Antibody mutations at the surface of a winged helix-turn-helix regulator

The surface covered by this antibody Fv is mostly helical, bordered by strand and loop residues, and it mixes charged side chains with small nonpolar patches. It belongs to a bacterial winged helix-turn-helix transcriptional regulator.

Target sequence: MESVFEIIAEPNRRAILSLLVSSQQSVGEIERHLGMPQPTVSKHLRVLREAGFVESTVDAQRRLYRLKPEPLQEIDAWLAPFRRFWSVHLDALERHLDRMEQAAPAAVKKKTGRSTRRGR

Starting antibody: VH: QVQLQQSGPRLVRPSQTLSLTCAISGDSVSNRNNLWSWIRQSPSRGLEWLGRTNAYDSGGDDYAVSVKSRITVNPDTSRNQFTLQLNSVTPEDTALYYCARLDYDPDGITGIFGYWGQGTLVTVSS VL: QSALTQPASVSGSPGQSITISCTGTSSIIEYSNEISWYQQHPDKAPKVLLYEVSERPSGVSSRFSGSKSGNTASLTISGLQAEDQADYHCSSETPSDGIVFGGGTKLTVL

The predicted pose of the binder on its target:
């Protein structure tokens, strides 16, 4: 069984998955939105379906594809330690910047009242 | 009125390269919505898909595992044709060879072989 | 050695219904809808009868129908006619092995 990472290593499969985040799509709609020829769309949907990333249903005699969450949850779980690592570094920087702000002369005044993380 | 016309040798010696050509009329080999395939048939193995022209981003499944190390399928846009090259042939490669167009349903993911060439019986013998 | 197993031959009389089986693994049949059937008369190239398990291309008689249950796909020919005497091949497309064909079934109309 291919790992979830082997599945998403392919750029076209990532593009399809990204498109399906907002809504389910037919093969024709994926082709149109991504400019990806139907044989290529069909090939990647087969790989994605076999790996559990997508499923299809028939609606009004059209086959629509939508995401399944389980493989994406595996990827998210794998990333969790790295997010904690980066969060520790960002928190340390935030504390350092806050200390600099408290020590700054009044003439050097920041216009925003609080720090916000740029998550994402 | 899509038509596929095959050409190539009917006798090839062992260890040589088998080369076949499929000329296309009524469609273009560069048509993004179709793939072009070679299929062979023998009494002992039945129908056997060999390979197809590459889509934009082949995932390594354009050739059958049994021949992957020996096969190439190439389009030729200038002559509107595609070719099969099968290296290092043995008597087991003796078969009736077909070219075919792999057609896709606009709303499905199943490809079908809707158009076939006339077939070329190739014998591999010394 | 094919991943899809078909009976070598079947027979029937005119007017009867017959069924040809195509058996594979769960990934190739049970969990796949990329199953097609081809008819081949002697000295002719195959002609598609069904795709997507049961869909008929334009021009194919409704006497040909398809289904699947578990690891077995089935082609049913109703109202058997003399011109149905031919070889019948199933196929499936898989992510790892490309397209595979069954060994073929010779239908004899008695």
């Amino acid at each position: 069984m291919e790992s979830v990472f082997e599945i998403i290593a392919e750029p076209n499969r990532r593009a399809i998955l990204s498109l399906l985040v907002s809504s389910q799509q037919s093969v024709g709609e994926i082709e149109r939105h991504l400019g990806m020829p139907q044989p290529t769309v069909s090939k990647h949907l087969r790989v994605l379906r076999e790996a559990g990333f997508v499923e299809s249903t028939v609606d009004a005699q059209r086959r629509l594809y939508r995401l399944k969450p389980e493989p994406l949850q595996e990827i998210d779980a794998w990333l969790a330690p790295f997010r904690r690592f980066w969060s520790v570094h960002l928190d340390a920087l935030e504390r350092h910047l806050d200390r600099m702000e408290q020590a700054a002369p009044a003439a050097v005044k920041k216009k925003t009242g609080r720090s916000t993380r740029r998550g994402r | 009125q899509v038509q596929l016309q095959q050409s190539g040798p009917r006798l090839v010696r062992p260890s040589q390269t088998l080369s076949l050509t499929c000329a296309i009329s009524g469609d273009s080999v560069s048509n993004r919505n179709n793939l072009w395939s070679w299929i062979r048939q023998s009494p002992s193995r039945g129908l056997e898909w060999l390979g197809r022209t590459n889509a934009y981003d082949s995932g390594g499944d354009d050739y059958a595992v049994s021949v992957k190390s020996r096969i190439t399928v190439n389009p030729d846009t200038s002559r509107n044709q595609f070719t099969l090259q099968l290296n290092s042939v043995t008597p087991e490669d003796t078969a009736l060879y077909y070219c075919a167009r792999l057609d896709y349903d606009p709303d499905g993911i199943t490809g079908i072989f809707g158009y076939w060439g006339q077939g070329t019986l190739v014998t591999v013998s010394s | 050695q094919s991943a899809l197993t078909q009976p070598a031959s079947v027979s029937g009389s005119p007017g009867q219904s017959i069924t040809i089986s195509c058996t594979g693994t769960s990934s190739i049949i049970e969990y796949s809808n990329e199953i097609s059937w081809y008819q081949q008369h002697p000295d002719k190239a195959p002609k598609v009868l069904l795709y997507e398990v049961s869909e008929r291309p334009s021009g194919v008689s409704s006497r040909f129908s398809g289904s699947k249950s578990g690891n077995t796909a089935s082609l049913t020919i109703s109202g058997l006619q003399a011109e149905d005497q031919a070889d019948y091949h199933c196929s499936s497309e898989t992510p790892s092995d490309g397209i595979v064909f069954g060994g073929g079934t010779k239908l004899t109309v008695l």

The prefixes H: and L: mark the antibody's heavy and light chains, and target residues have no prefix. Numbering is sequential along each chain. All structures are modelled, and every effect comes from comparing predicted interfaces, with nothing measured. Each candidate is made from the running best and judged against it.

1. The first mutation is H:Gly108 to Ser, in CDR-H3. The starting antibody cannot be placed reliably on the target, so the glycine's contacts are unknown. The change is predicted to be helpful and is carried forward. The serine's backbone hydrogen-bonds to Gln38. Since glycine could make that bond too, serine may act by limiting the loop's flexibility.

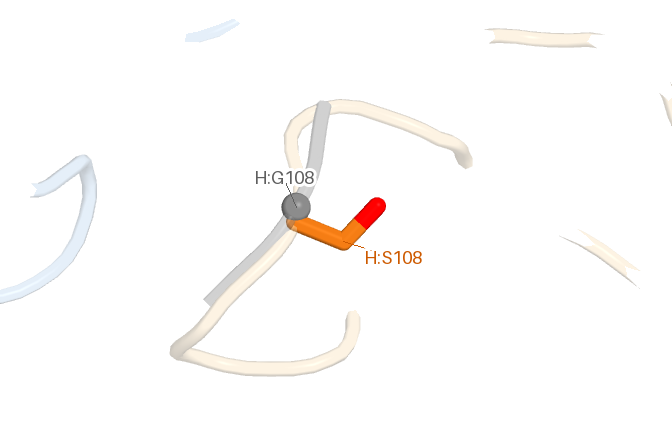
H:Gly108 to Ser has no target residue near enough to draw; close-ups show old side chains in gray, new ones in orange and target residues in blue. Only one of the repeated predictions is pictured each time, with dashes for its possible hydrogen bonds; the description keeps to bonds found in a majority of the models.

2. This candidate combines H:Ser108 to His with L:Glu52 to Gln in CDR-L2. The serine bonds to Gln38, while the glutamate lies against Arg63 in a salt bridge. The result is a predicted loss, and both mutations are dropped. No dependable binding geometry emerges. Either histidine's bulk or the missing charge could be responsible.

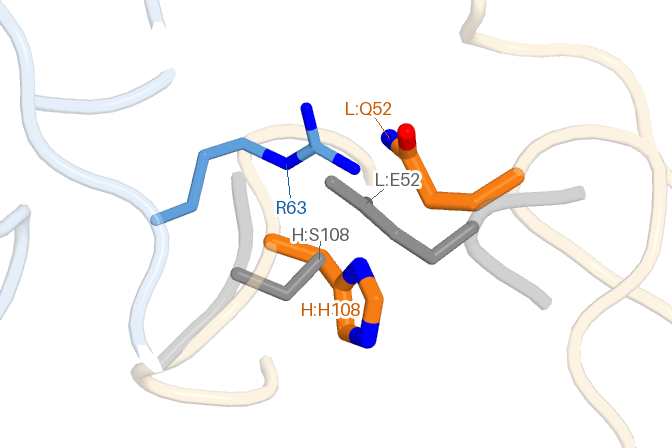
H:Ser108 to His and L:Glu52 to Gln, with target Arg63.

3. H:Asp57 to Gln in CDR-H2 is paired with L:Asn33 to Tyr in CDR-L1. The aspartate forms a salt bridge with Lys43 and a hydrogen bond with His44, though it sits near the like-charged Glu10; the asparagine rests against Arg63. This candidate is expected to be a far weaker binder and is set aside. Its placement is uncertain, perhaps because the salt bridge is removed or the tyrosine is too large.

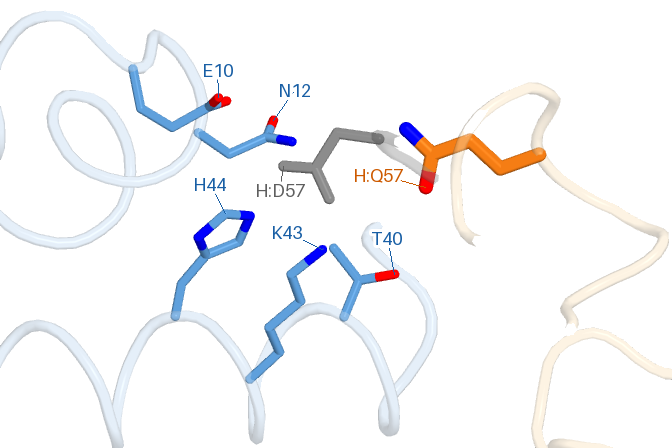
H:Asp57 to Gln, overlaid on the earlier pose, with target Glu10, Asn12, Thr40, Lys43 and His44.

4. Next come H:Tyr104 to Leu in CDR-H3 and L:Asn33 to Gln. The tyrosine covers Gln38, Pro39 and Ser42, and the asparagine meets Arg63. Together the mutations are predicted to be deleterious, so the running best stands. The model gives no trustworthy pose. Leucine may cover the helix less well than a ring, but the glutamine could also be at fault.

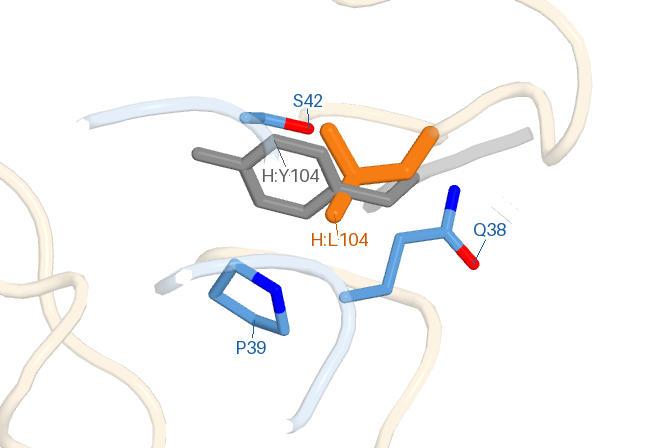
H:Tyr104 to Leu, beside target Gln38, Pro39 and Ser42.

5. In CDR-L3, L:Pro95 to Val alters a residue that lies against Arg46, Val47 and Glu50. A predicted gain makes this the running best. Valine keeps those contacts and adds a backbone hydrogen bond to Glu50, although L:Glu52 loses its packing against Arg63. Proline lacks an amide hydrogen, so freeing that backbone donor is a likely explanation.

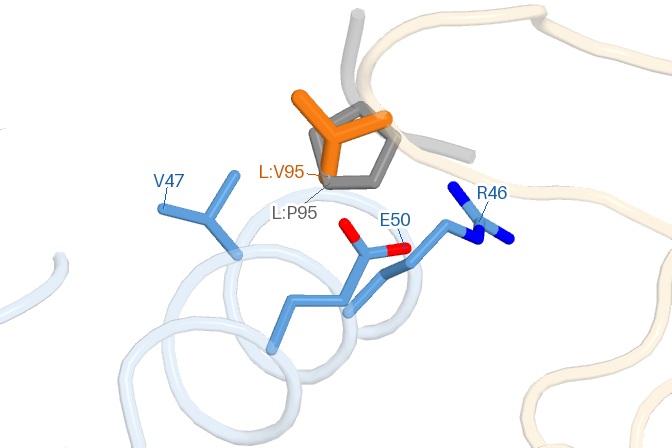
L:Pro95 to Val, with target Arg46, Val47 and Glu50.

6. H:Ile109 to Leu moves a side-chain branch in CDR-H3. The isoleucine nestles among Val27, Ser42, Leu45 and Tyr65, with its backbone bonded to Ser42. The swap is predicted to be harmful, and isoleucine stays. Leucine touches the same residues, but its backbone bonds to Arg46 instead, and L:Val95 loses its bond to Glu50. Side-chain shape here seems to affect how the neighboring loop sits.

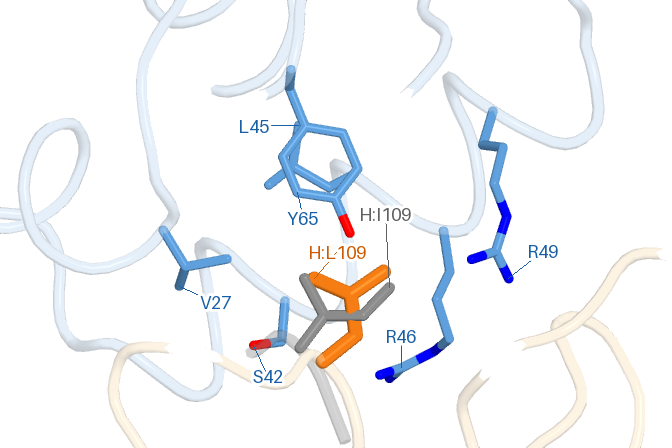
H:Ile109 to Leu, among target Val27, Ser42, Leu45, Arg46, Arg49 and Tyr65.

7. H:Arg32 to Glu reverses a charge in CDR-H1, where the arginine leans on Pro37. The predicted loss is large, and the mutation is discarded. The antibody no longer has a well-defined position. Arginine's long side chain may suit the proline ring, but that contact alone does not explain so large an effect.

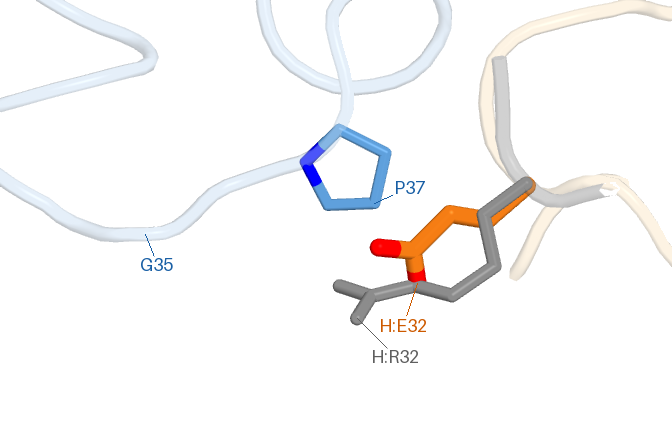
H:Arg32 to Glu, overlaid on the earlier pose, near target Gly35 and Pro37.

8. H:Pro106 to Tyr in CDR-H3 accompanies L:Glu34 to Asp in CDR-L1. The proline shares a backbone-to-backbone hydrogen bond with Gly28; the glutamate lies along Arg46 and forms salt bridges with it and Arg49. The pair is predicted to be neutral and is not kept. Tyrosine preserves the Gly28 bond, packs against that residue, and adds hydrogen bonds to the target's Arg32 and, through its backbone, Gln38. Aspartate keeps both salt bridges but loses the packing. The effects may cancel, or each may be small.

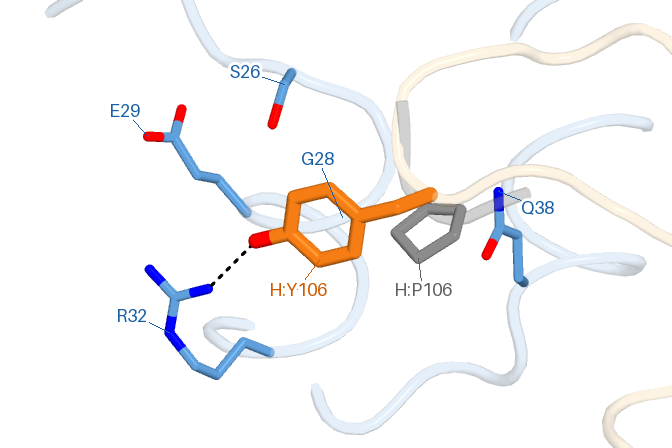
H:Pro106 to Tyr, with target Ser26, Gly28, Glu29, Arg32 and Gln38.

9. Here H:Leu35 to Ile in CDR-H1 joins L:Ser96 to Thr in CDR-L3. The leucine contacts Pro39, and the serine only grazes Glu50. These mutations are predicted to be harmless but offer no advantage, leaving the running best unchanged. Isoleucine still meets Pro39, while threonine has no lasting target contact. The serine's light touch probably matters little.

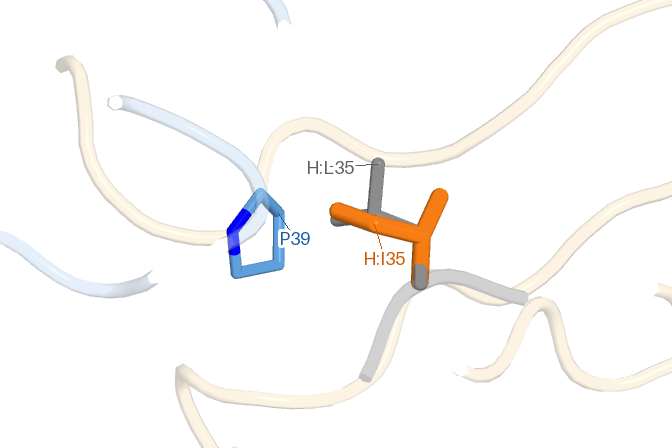
H:Leu35 to Ile, next to target Pro39.

10. This candidate carries H:Asn34 to Val in CDR-H1 and H:Gly60 to Leu in CDR-H2. The asparagine brushes Pro39, and the glycine has no consistent target partner. It is expected to be a stronger binder, and both mutations are retained. Valine remains marginal, whereas leucine settles against Pro39 and Lys43. The H:Gly59 backbone also bonds to Lys43, and L:Glu52 regains its packing against Arg63. Added nonpolar contact is a plausible cause, though neither mutation is tested alone.

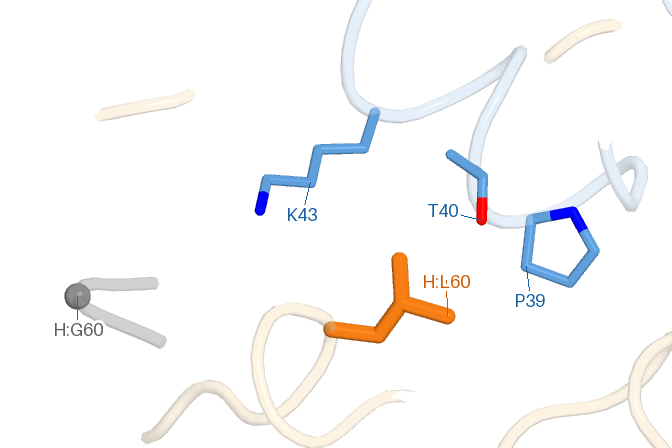
H:Gly60 to Leu, with the earlier antibody overlaid on the new pose, beside target Pro39, Thr40 and Lys43.

11. H:Asp105 to Ile replaces a CDR-H3 residue whose backbone bonds to Gln38. Predicted to be beneficial, it enters the running best. That bond persists, and H:Asp107 gains hydrogen bonds to the backbone of Val27 and Gly28. H:Arg52 is no longer close to the like-charged Arg46, though H:Pro106 loses its Gly28 bond and L:Glu34 its packing against Arg46. The benefit appears indirect, perhaps through a repositioned loop.

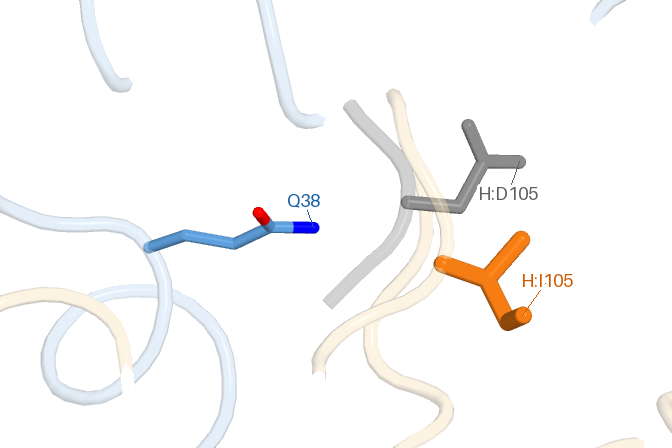
H:Asp105 to Ile, with target Gln38.

12. H:Asp107 to Pro changes the CDR-H3 residue that hydrogen-bonds to Ser26 and the backbone of Val27 and Gly28. This is predicted to be very harmful, so aspartate remains. Proline only skims Val27 and Arg63, H:Ile105 loses its Gln38 bond, and H:Arg52 again approaches Arg46. Packing of H:Ile109 against Tyr65 and a salt bridge from L:Glu52 to Arg63 do not compensate. Aspartate probably caps exposed amides at the start of a helix, which proline's side chain cannot do.

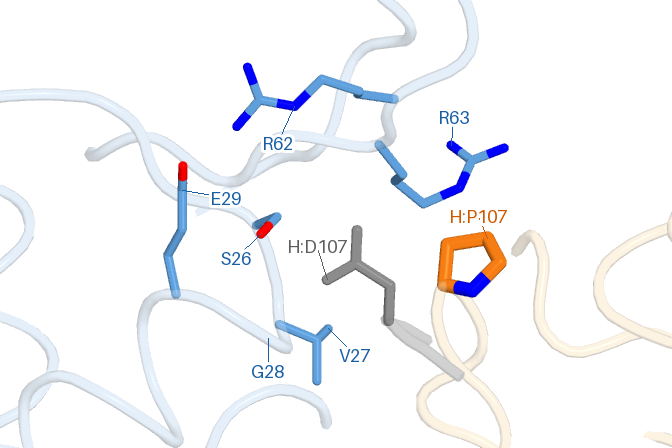
H:Asp107 to Pro, with target Ser26, Val27, Gly28, Glu29, Arg62 and Arg63.

13. H:Tyr104 to Phe removes the hydroxyl from the ring covering Gln38, Pro39 and Ser42. The mutation is predicted to be neutral, and tyrosine is kept. Phenylalanine makes the same contacts, suggesting that the hydroxyl is dispensable.

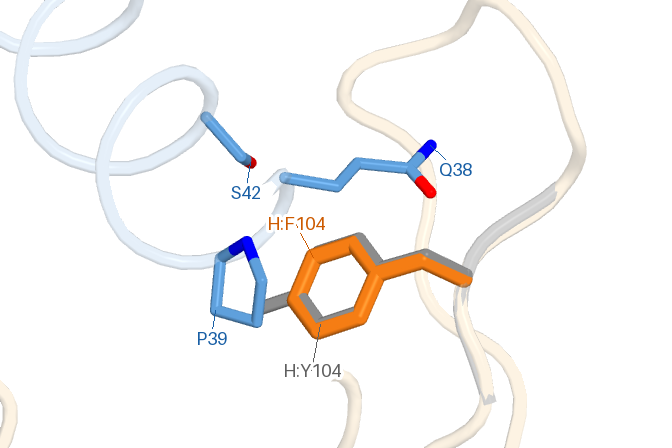
H:Tyr104 to Phe, beside target Gln38, Pro39 and Ser42.

14. H:Tyr104 to Leu now comes with H:Asp107 to Leu, altering both the ring over Gln38, Pro39 and Ser42 and the acid bonded to Ser26, Val27 and Gly28. A large predicted loss follows, and neither is adopted. H:Leu104 misses Ser42, and H:Leu107 makes only glancing contact with Val27 and Gln38. H:Arg52 nears Arg46, while L:Glu34 gains packing against Arg46 and L:Glu52 a salt bridge with Arg63. Losing the helix cap would fit candidate 12, but the missing ring may contribute.

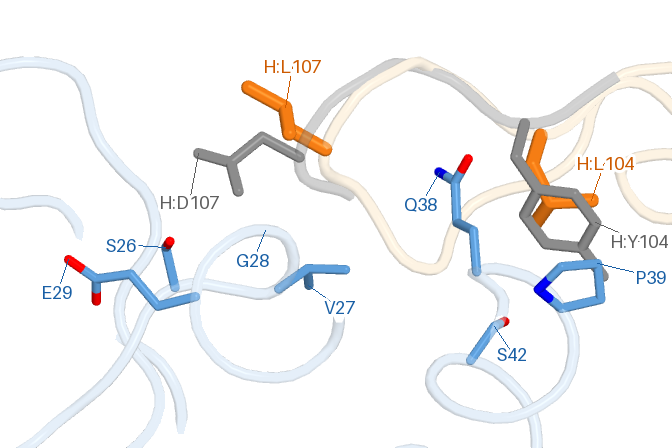
H:Asp107 to Leu and H:Tyr104 to Leu, with target Ser26 through Glu29, Gln38, Pro39 and Ser42.

The overall best is candidate 11, which carries H:Asn34 to Val, H:Gly60 to Leu, H:Asp105 to Ile, H:Gly108 to Ser and L:Pro95 to Val. Its interface is modelled with confidence, and it is expected to be a far stronger binder than the start.

Final antibody: VH: QVQLQQSGPRLVRPSQTLSLTCAISGDSVSNRNVLWSWIRQSPSRGLEWLGRTNAYDSGLDDYAVSVKSRITVNPDTSRNQFTLQLNSVTPEDTALYYCARLDYIPDSITGIFGYWGQGTLVTVSS VL: QSALTQPASVSGSPGQSITISCTGTSSIIEYSNEISWYQQHPDKAPKVLLYEVSERPSGVSSRFSGSKSGNTASLTISGLQAEDQADYHCSSETVSDGIVFGGGTKLTVL

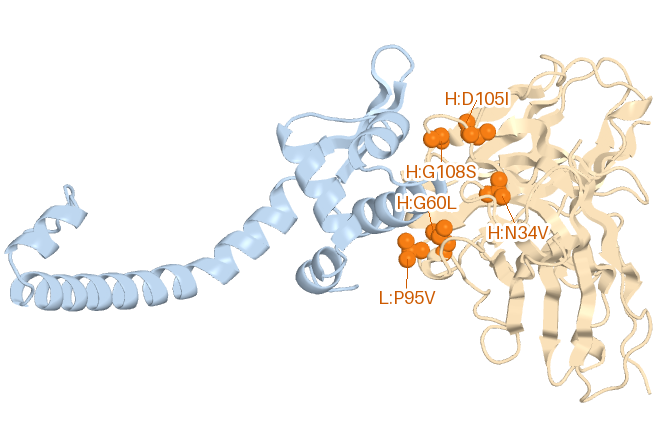
The final complex shows the target in pale blue and the antibody in pale orange, with side chains that differ from the start as orange spheres.

The predictions favor an interface centered on CDR-H3, with aspartate at H:107 for the backbone of Val27 and Gly28, an aromatic ring at H:104, and isoleucine at H:109 against Ser42 and Leu45. Isoleucine at H:105 and serine at H:108 both reach Gln38 through the backbone and probably help shape the loop. Around this center, the models favor arginine at H:32 beside Pro37, aliphatic side chains at H:35 and H:60 against Pro39, and valine at L:95 with its backbone free to bond to Glu50. Acids at L:34 and L:93 complement the basic patch of Arg46 and Arg49, and L:Asn33 covers Arg63.

The predictions argue against proline at H:107, glutamate at H:32 and leucine at H:109. With less certainty, because these mutations come in pairs, they also disfavor leucine at H:104 or H:107, larger residues at H:108 or L:33, and removing the charge at H:57 or L:52.